Nanobody variants against a bacterial acyl carrier protein

The target, acyl carrier protein: MNAKTPPPTDEELLQGIAEVARQHLDFDGELTMDTPLIEAMKLDSLRLLTLVVELEDRFLVCLEEGDEDGVETVGDLVAVLRSRLA

The starting nanobody, numbered sequentially along its chain: QVQLVESGGGLVQPGGRLRLSCAASGFTDDISLNQWYRQSPGTERELVAAISGRGGRKDYGDSVKGRFTISRDNAKTTVYLEMNSLKPEDTATYYCSASISGVKYWGRGTQVTVSS

Predicted complex (target, then binder):
Amino acid sequence: MNAKTPPPTDEELLQGIAEVARQHLDFDGELTMDTPLIEAMKLDSLRLLTLVVELEDRFLVCLEEGDEDGVETVGDLVAVLRSRLA
Amino acid sequence: QVQLVESGGGLVQPGGRLRLSCAASGFTDDISLNQWYRQSPGTERELVAAISGRGGRKDYGDSVKGRFTISRDNAKTTVYLEMNSLKPEDTATYYCSASISGVKYWGRGTQVTVSS
């Protein structure tokens, strides 16, 4: 259990992903849990590194190398973030 | 106030090399990400390299991979871009950036010109 701070909801995680993508990747579309990350955000490896690092900073988590493997949708990314917040 | 100052730009012949520096000051929090961008007149700014604050994870844009190397000093206040095998298409103003506590800061840029 977190130190008396409630964990972010899925909506809060989704919103944080959207804000990072807007600020750092110039993404201005809508995100849902089913949104395909690579296509929607035009991710190459450099843009993915940017996204990962800024999400780590925003949510105060550490993502291990390889956590992004098998992440296809925004919902997959939310699940990875949630697993690191626990 | 946070300041980023680029240096090391100049005129070089094709196939040459340059080392850009980006000195950062005026902050107390850790830098989460350093990046190098470039922009030629009439084009969109292109992200060319990044290095994370934690773990020193590096990556490069496809157009410069294998030719450019990003690095950072031990104090993590100066970021470098080593540019090798330079081509005329690398001609641009190069800008460094730093992300600190959710805010992105930019330098004023340094000109790199690759020409015969």

Every structure and binding effect here is a computed prediction, plausible at best, and none has been measured.

Does Arg57→Asn + Ser99→Met tend to improve or spoil the starting nanobody's binding? Prediction: it tends to spoil it badly. The binder's Arg57, in CDR2, rests on target Leu49 and forms a salt bridge with Glu56, while its Ser99, in CDR3, hydrogen-bonds to target Glu54. Asparagine has no charge and methionine no hydroxyl, so either loss could explain why no reliable complex emerges. The starting design remains the parent sequence, the best so far, on which each variant is built.

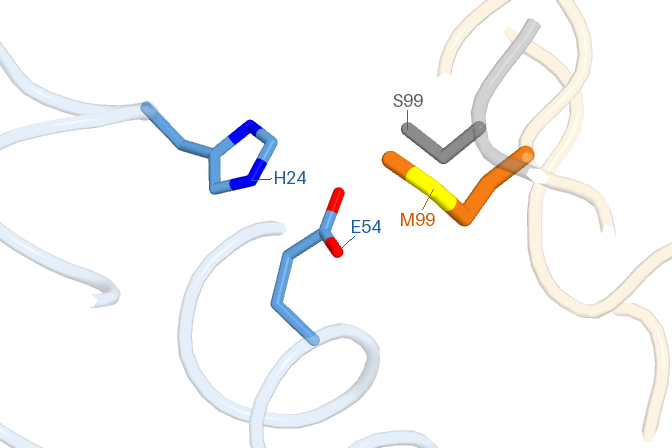
Ser99→Met with target His24 and Glu54; close-ups show old side chains in gray, new ones in orange and target residues in blue. These views use one predicted model apiece and draw its polar contacts as dashes; only those that persist from model to model count as bonds in the text.

Would Leu33→Ser + Gly102→Pro make the binder better? Prediction: probably not; it looks far worse. Leu33, in CDR1, lies against Thr50, Val53 and Glu54 on a target helix, and Gly102, in CDR3, grazes target Gln23 and Asp57. The variant finds no dependable placement. Serine may be too short to cover the helix, or proline may bend the loop unfavorably.

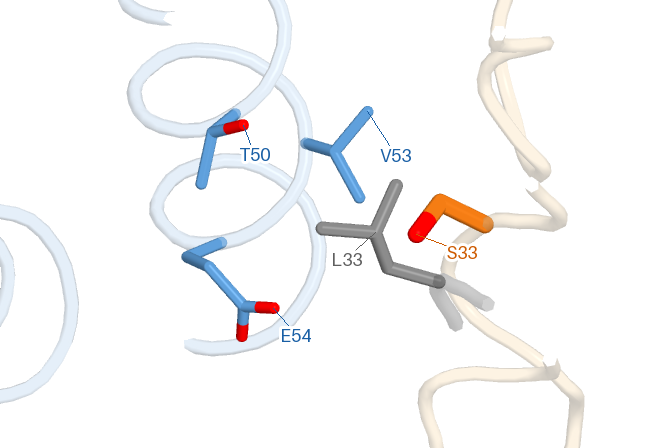
Leu33→Ser with target Thr50, Val53 and Glu54.

True or false: Gln35→Phe + Arg57→Asp would cost the binder some of its binding. Prediction: true, binding is lost. In CDR1, Phe35 trades glutamine's hydrogen bond to target Thr50 for packing against Thr50, Val53 and Glu54. The binder's new Asp57 still touches target Leu49 but loses the salt bridge and sits near target Glu65 and Glu68, which probably repel it. The nanobody shifts, and new contacts elsewhere come at the expense of packing by its Ser32 and Leu33.

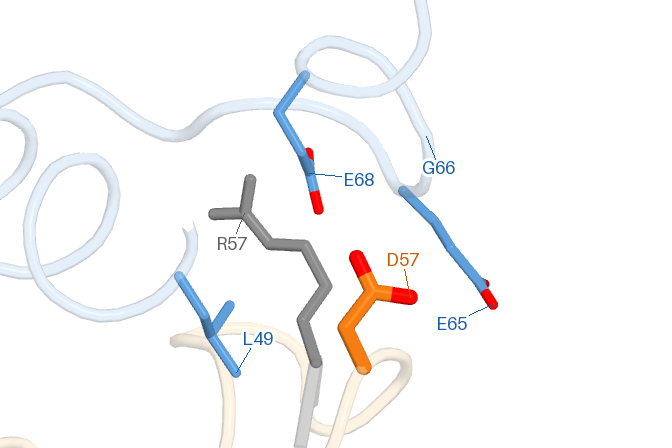
Arg57→Asp with target Leu49, Glu65, Gly66 and Glu68, the old binder overlaid on the new pose.

What's the binding verdict on Leu33→Ile + Ser52→Asn? Prediction: unfavorable, with weaker binding. Both original residues touch target Val53. After the binder repositions, Ile33 meets target Asp57 instead, and Asn52, in CDR2, meets target Cys62. The hydrogen bonds from binder Gln35 and Ser99 disappear too. Even modest changes of shape over Val53 seem able to move the whole interface.

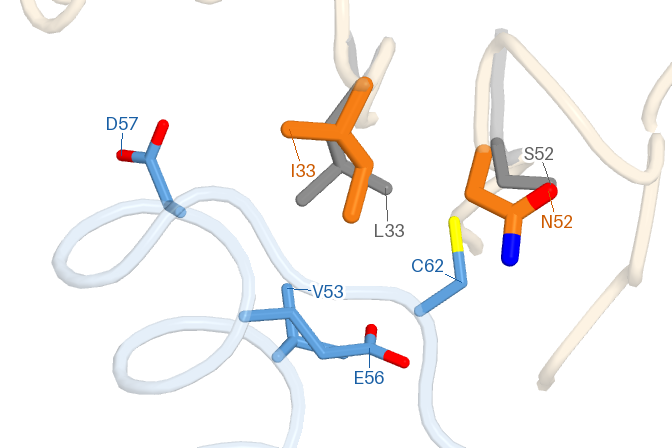
Leu33→Ile + Ser52→Asn with target Val53, Glu56, Asp57 and Cys62, the old binder overlaid on the new pose.

After Ser52→Glu + Asp59→Arg, does binding go down? Prediction: yes, it goes down. Glu52 gives up serine's contact with target Val53 and brings a negative charge near target Glu56. In CDR2, Asp59 hydrogen-bonds to target Ser45 and the backbone of Leu46, at the start of a helix, where an acidic side chain is often welcome. Arg59 leans on both residues and Leu49 but makes neither bond. Repulsion and lost bonds may both contribute.

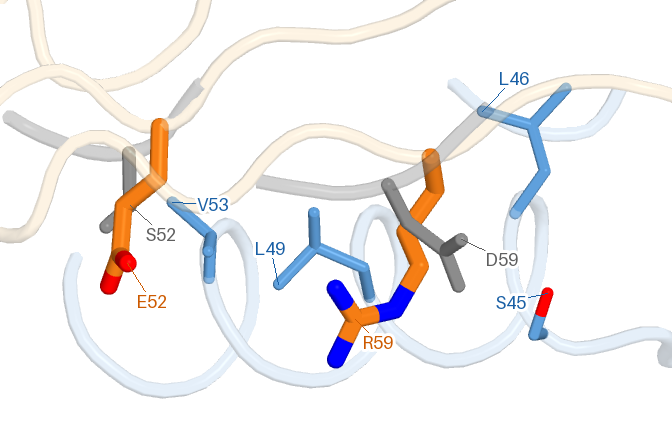
Ser52→Glu + Asp59→Arg with target Ser45, Leu46, Leu49 and Val53.

Does Ser32→Pro + Leu33→Asn tend to improve or spoil binding? Prediction: it tends to improve it greatly, and this variant becomes the parent sequence. Pro32 gives up serine's contact with target Asp57, though it might stiffen CDR1. Asn33 still lies against target Val53 and Glu54, and adds hydrogen bonds that leucine's side chain cannot make, to the Val53 backbone and to Glu54.

The binder's Gln35 also switches its hydrogen bond from target Thr50 to Glu54. In the framework, Tyr37 now bonds to the backbone of target His24, and Arg45 forms a salt bridge with target Asp26. This wider polar network plausibly explains the gain, although the two mutations cannot be credited separately.

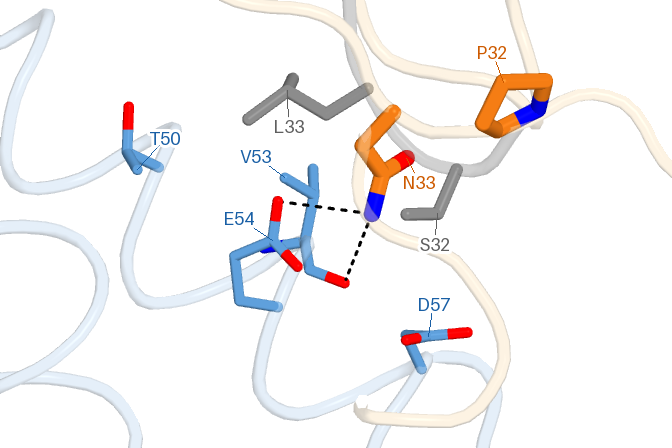
Ser32→Pro + Leu33→Asn with target Thr50, Val53, Glu54 and Asp57.

Would Ser99→Asp + Gly102→Glu make the binder better? Prediction: probably not; it looks much worse. In the new parent sequence, Ser99 hydrogen-bonds to target Glu54, and the Gly102 backbone to target Asp57. The variant yields no convincing complex, perhaps because it places two negative charges beside those acidic partners.

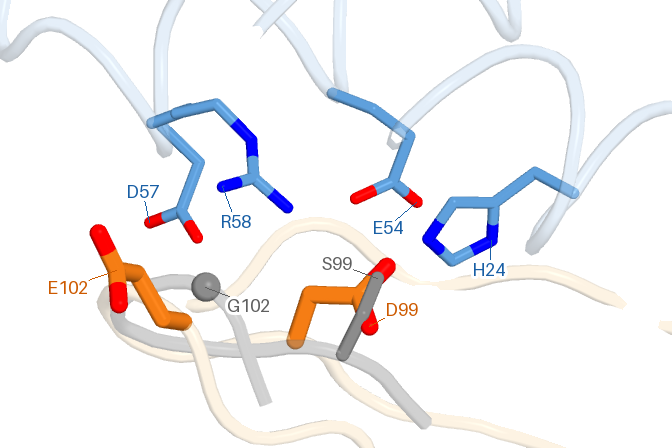
Ser99→Asp + Gly102→Glu with target His24, Glu54, Asp57 and Arg58.

True or false: Ser99→Gln + Gly102→Asn would cost the binder some of its binding. Prediction: true, and the loss is large. The same bonds to target Glu54 and Asp57 are at stake, and no trustworthy pose results. Both replacements are neutral and can hydrogen-bond, so repulsion is no explanation here. Glutamine may be too long for the space serine occupies.

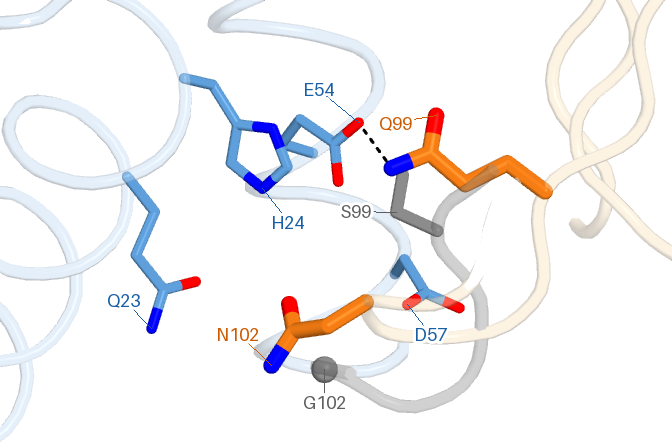
Ser99→Gln + Gly102→Asn with target Gln23, His24, Glu54 and Asp57.

What's the binding verdict on Asp59→Pro + Lys104→Arg? Prediction: unfavorable, with far weaker binding. Proline cannot reproduce Asp59's hydrogen bond to target Ser45. Lys104, in CDR3, lies along target Gln23 and His24 and bonds to the histidine; arginine keeps the charge but has a broader tip. With the variant's placement uncertain, either mutation could be responsible.

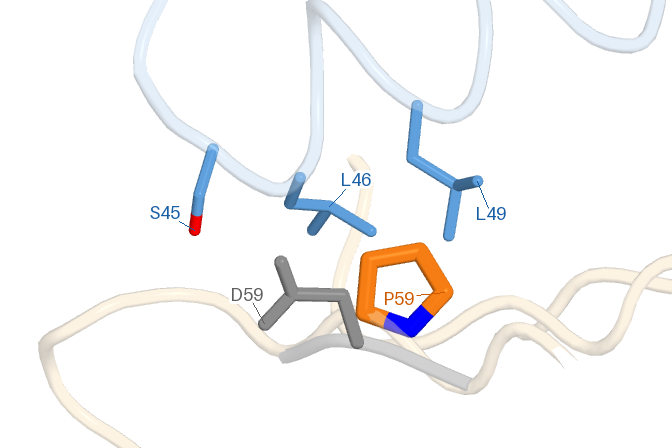
Asp59→Pro with target Ser45, Leu46 and Leu49, the variant overlaid on the parent's pose.

After Asn33→Glu + Ser52→Val, does binding go down? Prediction: yes, steeply. Asn33 hydrogen-bonds to target Glu54 and the Val53 backbone, whereas a charged glutamate has no hydrogen to donate and would probably repel Glu54. Valine's branched side chain may also crowd target Val53, where Ser52 rests. The variant has no well-defined pose in which to check either idea.

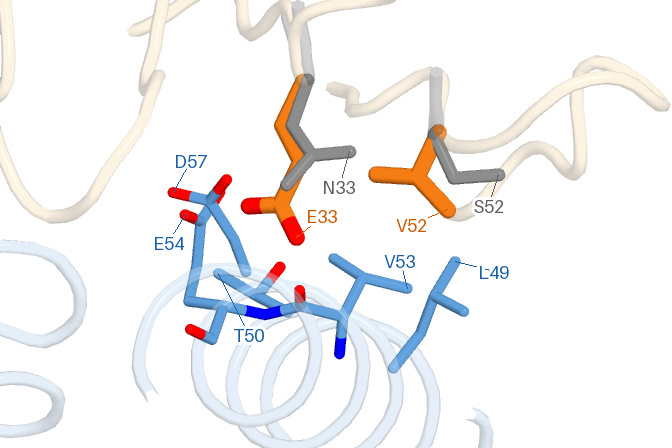
Asn33→Glu + Ser52→Val with target Leu49, Thr50, Val53, Glu54 and Asp57, the variant overlaid on the parent's pose.

Does Asp59→Ser + Ile100→Met tend to improve or spoil binding? Prediction: it tends to spoil it. Ser59 touches target Leu46 and Leu49 but lacks aspartate's bond to Ser45, and the salt bridge from binder Arg54 to target Glu56 also goes. In CDR3, Met100 only brushes target Asp57, as isoleucine does, which makes position 59 the likelier cause.

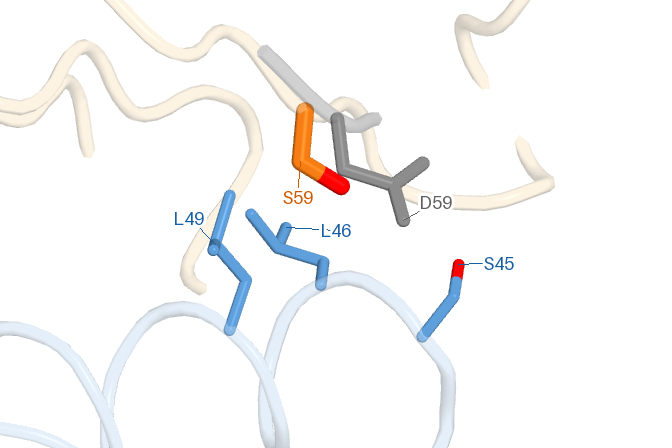
Asp59→Ser with target Ser45, Leu46 and Leu49.

Would Asp59→Tyr + Lys104→Thr make the binder better? Prediction: probably not; it looks far worse. Tyrosine puts a bulky ring where aspartate bonds to target Ser45, and threonine is probably too short to reach target Gln23 and His24 as lysine does. Disturbing two separate anchors may be why no credible complex forms.

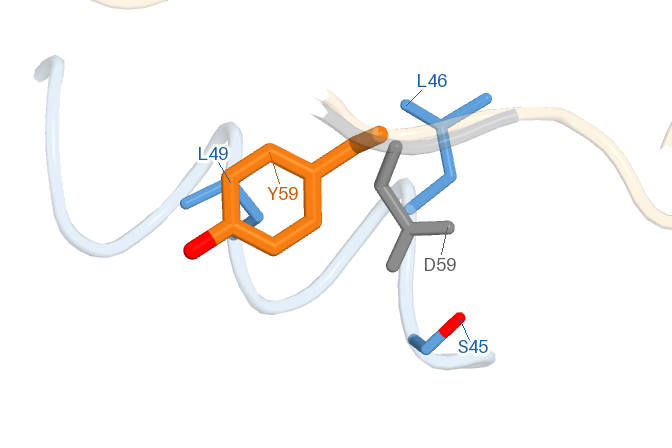
Asp59→Tyr with target Ser45, Leu46 and Leu49, the variant overlaid on the parent's pose.

True or false: Arg54→Glu + Ser99→Arg would cost the binder some of its binding. Prediction: true, much of it is lost, and the pose becomes uncertain. The binder's Arg54, in CDR2, pairs with target Glu56 and touches Cys62, so reversing its charge invites repulsion. Arg99 could in principle attract target Glu54, but it is much larger than the serine bonded there and may not fit.

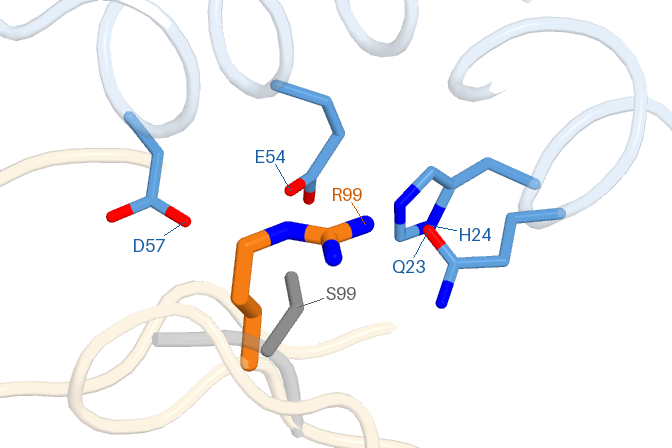
Ser99→Arg with target Gln23, His24, Glu54 and Asp57, the variant overlaid on the parent's pose.

What's the binding verdict on Ile100→Tyr + Gly102→Asn? Prediction: indifferent, with no real change, so the parent sequence stays. Ile100 scarcely reaches the target, and Tyr100 makes no lasting contact. Asn102 rests on target Arg58. Backbone bonds from binder positions 101 and 102 to target Asp57 are lost, while binder Asn33 swaps its Val53 bond for one to Asp57. Since Asn102 is tolerated here, Gln99 is the likelier cause of the earlier loss with Ser99→Gln + Gly102→Asn.

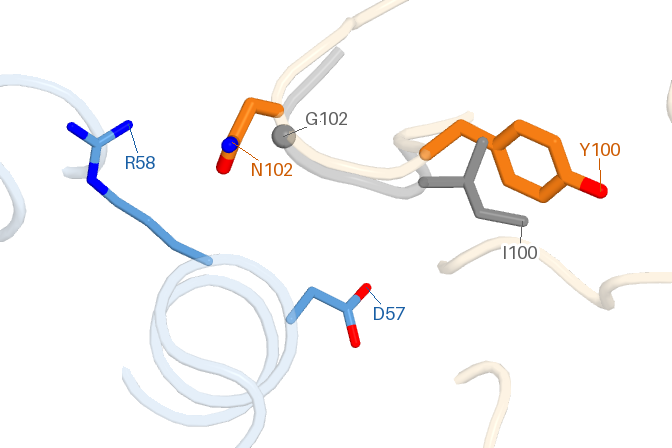
Ile100→Tyr + Gly102→Asn with target Asp57 and Arg58.

After Asn33→Ser + Arg54→Leu, does binding go down? Prediction: yes, by a lot, with no reliable placement on the target. Serine is polar but probably too short to bridge target Val53 and Glu54 as Asn33 does. Leucine might still touch target Cys62, but cannot replace arginine's salt bridge to Glu56.

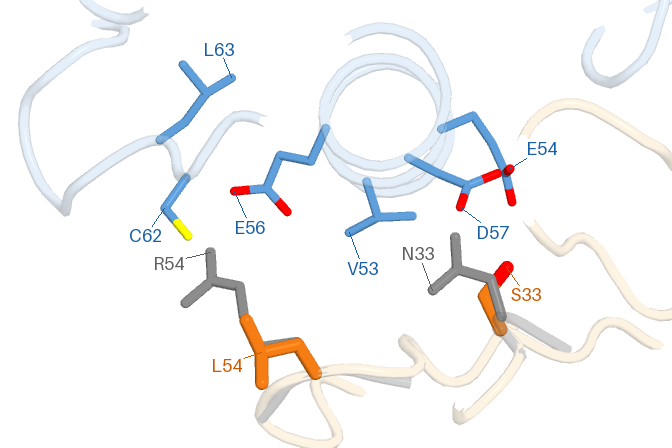
Asn33→Ser + Arg54→Leu with target Val53, Glu54, Glu56, Asp57, Cys62 and Leu63, the variant overlaid on the parent's pose.

Does Asp59→Thr + Ile100→Leu tend to improve or spoil binding? Prediction: it tends to spoil it severely, leaving the pose unresolved. Ile100 is marginal to the interface, so suspicion falls on Thr59. Like serine, threonine offers a hydroxyl, which seems a poor substitute for aspartate's carboxylate beside target Ser45 and Leu46.

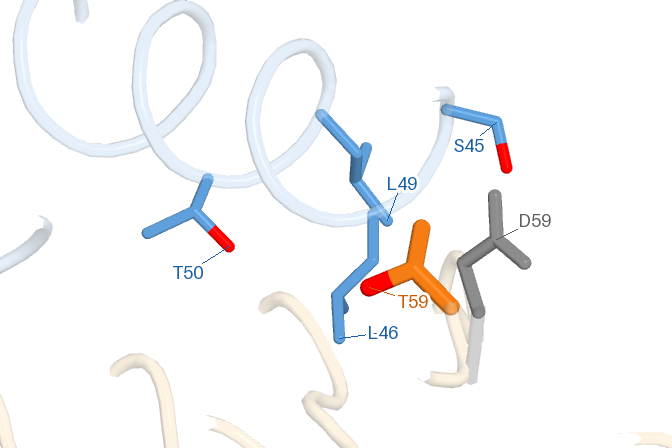
Asp59→Thr with target Ser45, Leu46, Leu49 and Thr50, the variant overlaid on the parent's pose.

Would Arg57→Asn + Asp59→Val make the binder better? Prediction: probably not; it looks much worse and has no dependable pose. Asparagine shortens the binder side chain that rests on target Leu49, and valine cannot make aspartate's hydrogen bond to target Ser45. Together they may loosen CDR2's hold on the helix.

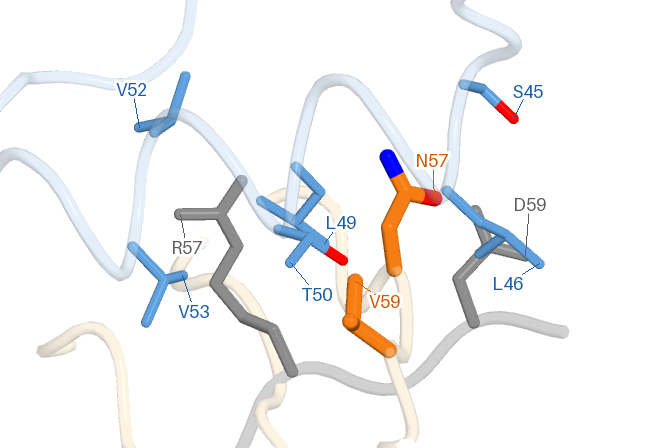
Arg57→Asn + Asp59→Val with target Ser45, Leu46, Leu49, Thr50, Val52 and Val53.

True or false: Lys58→Trp + Gly102→Lys would cost the binder some of its binding. Prediction: false; it gains binding and becomes the parent sequence. In CDR2, Trp58 only skims target Leu49, as lysine does. Lys102 lies against target Arg58 despite their like charges, and its backbone bonds to target Gln23, replacing glycine's bond to Asp57.

Elsewhere, binder Arg57 takes over the salt bridge to target Glu56 from binder Arg54. Binder Asn33 trades its Val53 bond for one to target Asp57, while binder Ser101 loses its bond there. With so many exchanges, the contacts do not clearly explain the gain or assign it to one mutation.

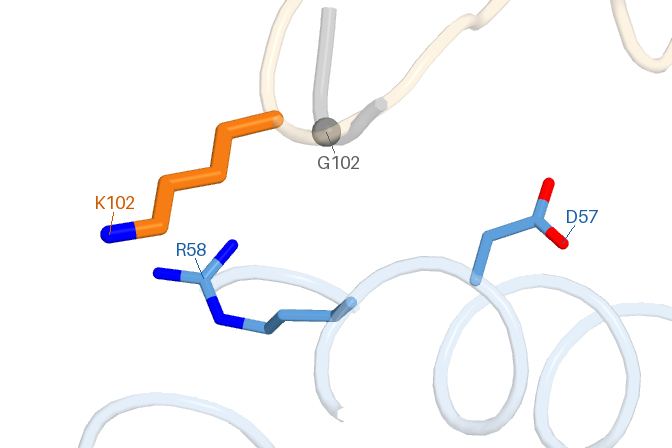
Gly102→Lys with target Asp57 and Arg58.

The best design overall carries Ser32→Pro + Leu33→Asn + Lys58→Trp + Gly102→Lys. It is predicted to bind far better than the starting nanobody, with a confidently modelled interface.

Its sequence: QVQLVESGGGLVQPGGRLRLSCAASGFTDDIPNNQWYRQSPGTERELVAAISGRGGRWDYGDSVKGRFTISRDNAKTTVYLEMNSLKPEDTATYYCSASISKVKYWGRGTQVTVSS

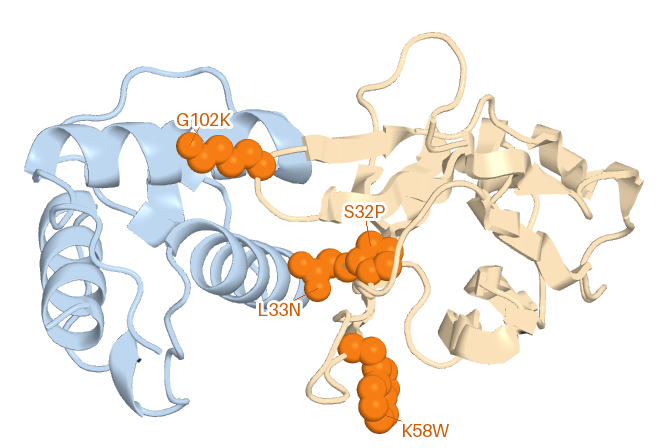
The whole final complex, with the target pale blue, the binder pale orange and side chains that differ from the start as orange spheres.

What, then, does this target want from a binder? The predictions favor compact, neutral hydrogen-bond donors around its Glu54: the binder's Asn33, Gln35 and Ser99, with Asn33 also reaching target Asp57. They favor a small serine at binder position 52 over target Val53, an aspartate at 59 facing target Ser45 and Leu46, and an arginine able to pair with target Glu56. The binder's Lys104 and Tyr37 hold target His24, its Arg45 pairs with target Asp26, and its Leu47 covers target Leu46 and Thr50.

Binder positions 100 and 102 appear to allow more variety, with lysine at 102 in the best design. The predictions argue against adding acidic side chains near the target's Glu54, Glu56 and Asp57, enlarging binder Ser52 or Ser99, or replacing binder Asp59. Because every variant changes two residues, each preference for a single position remains an inference.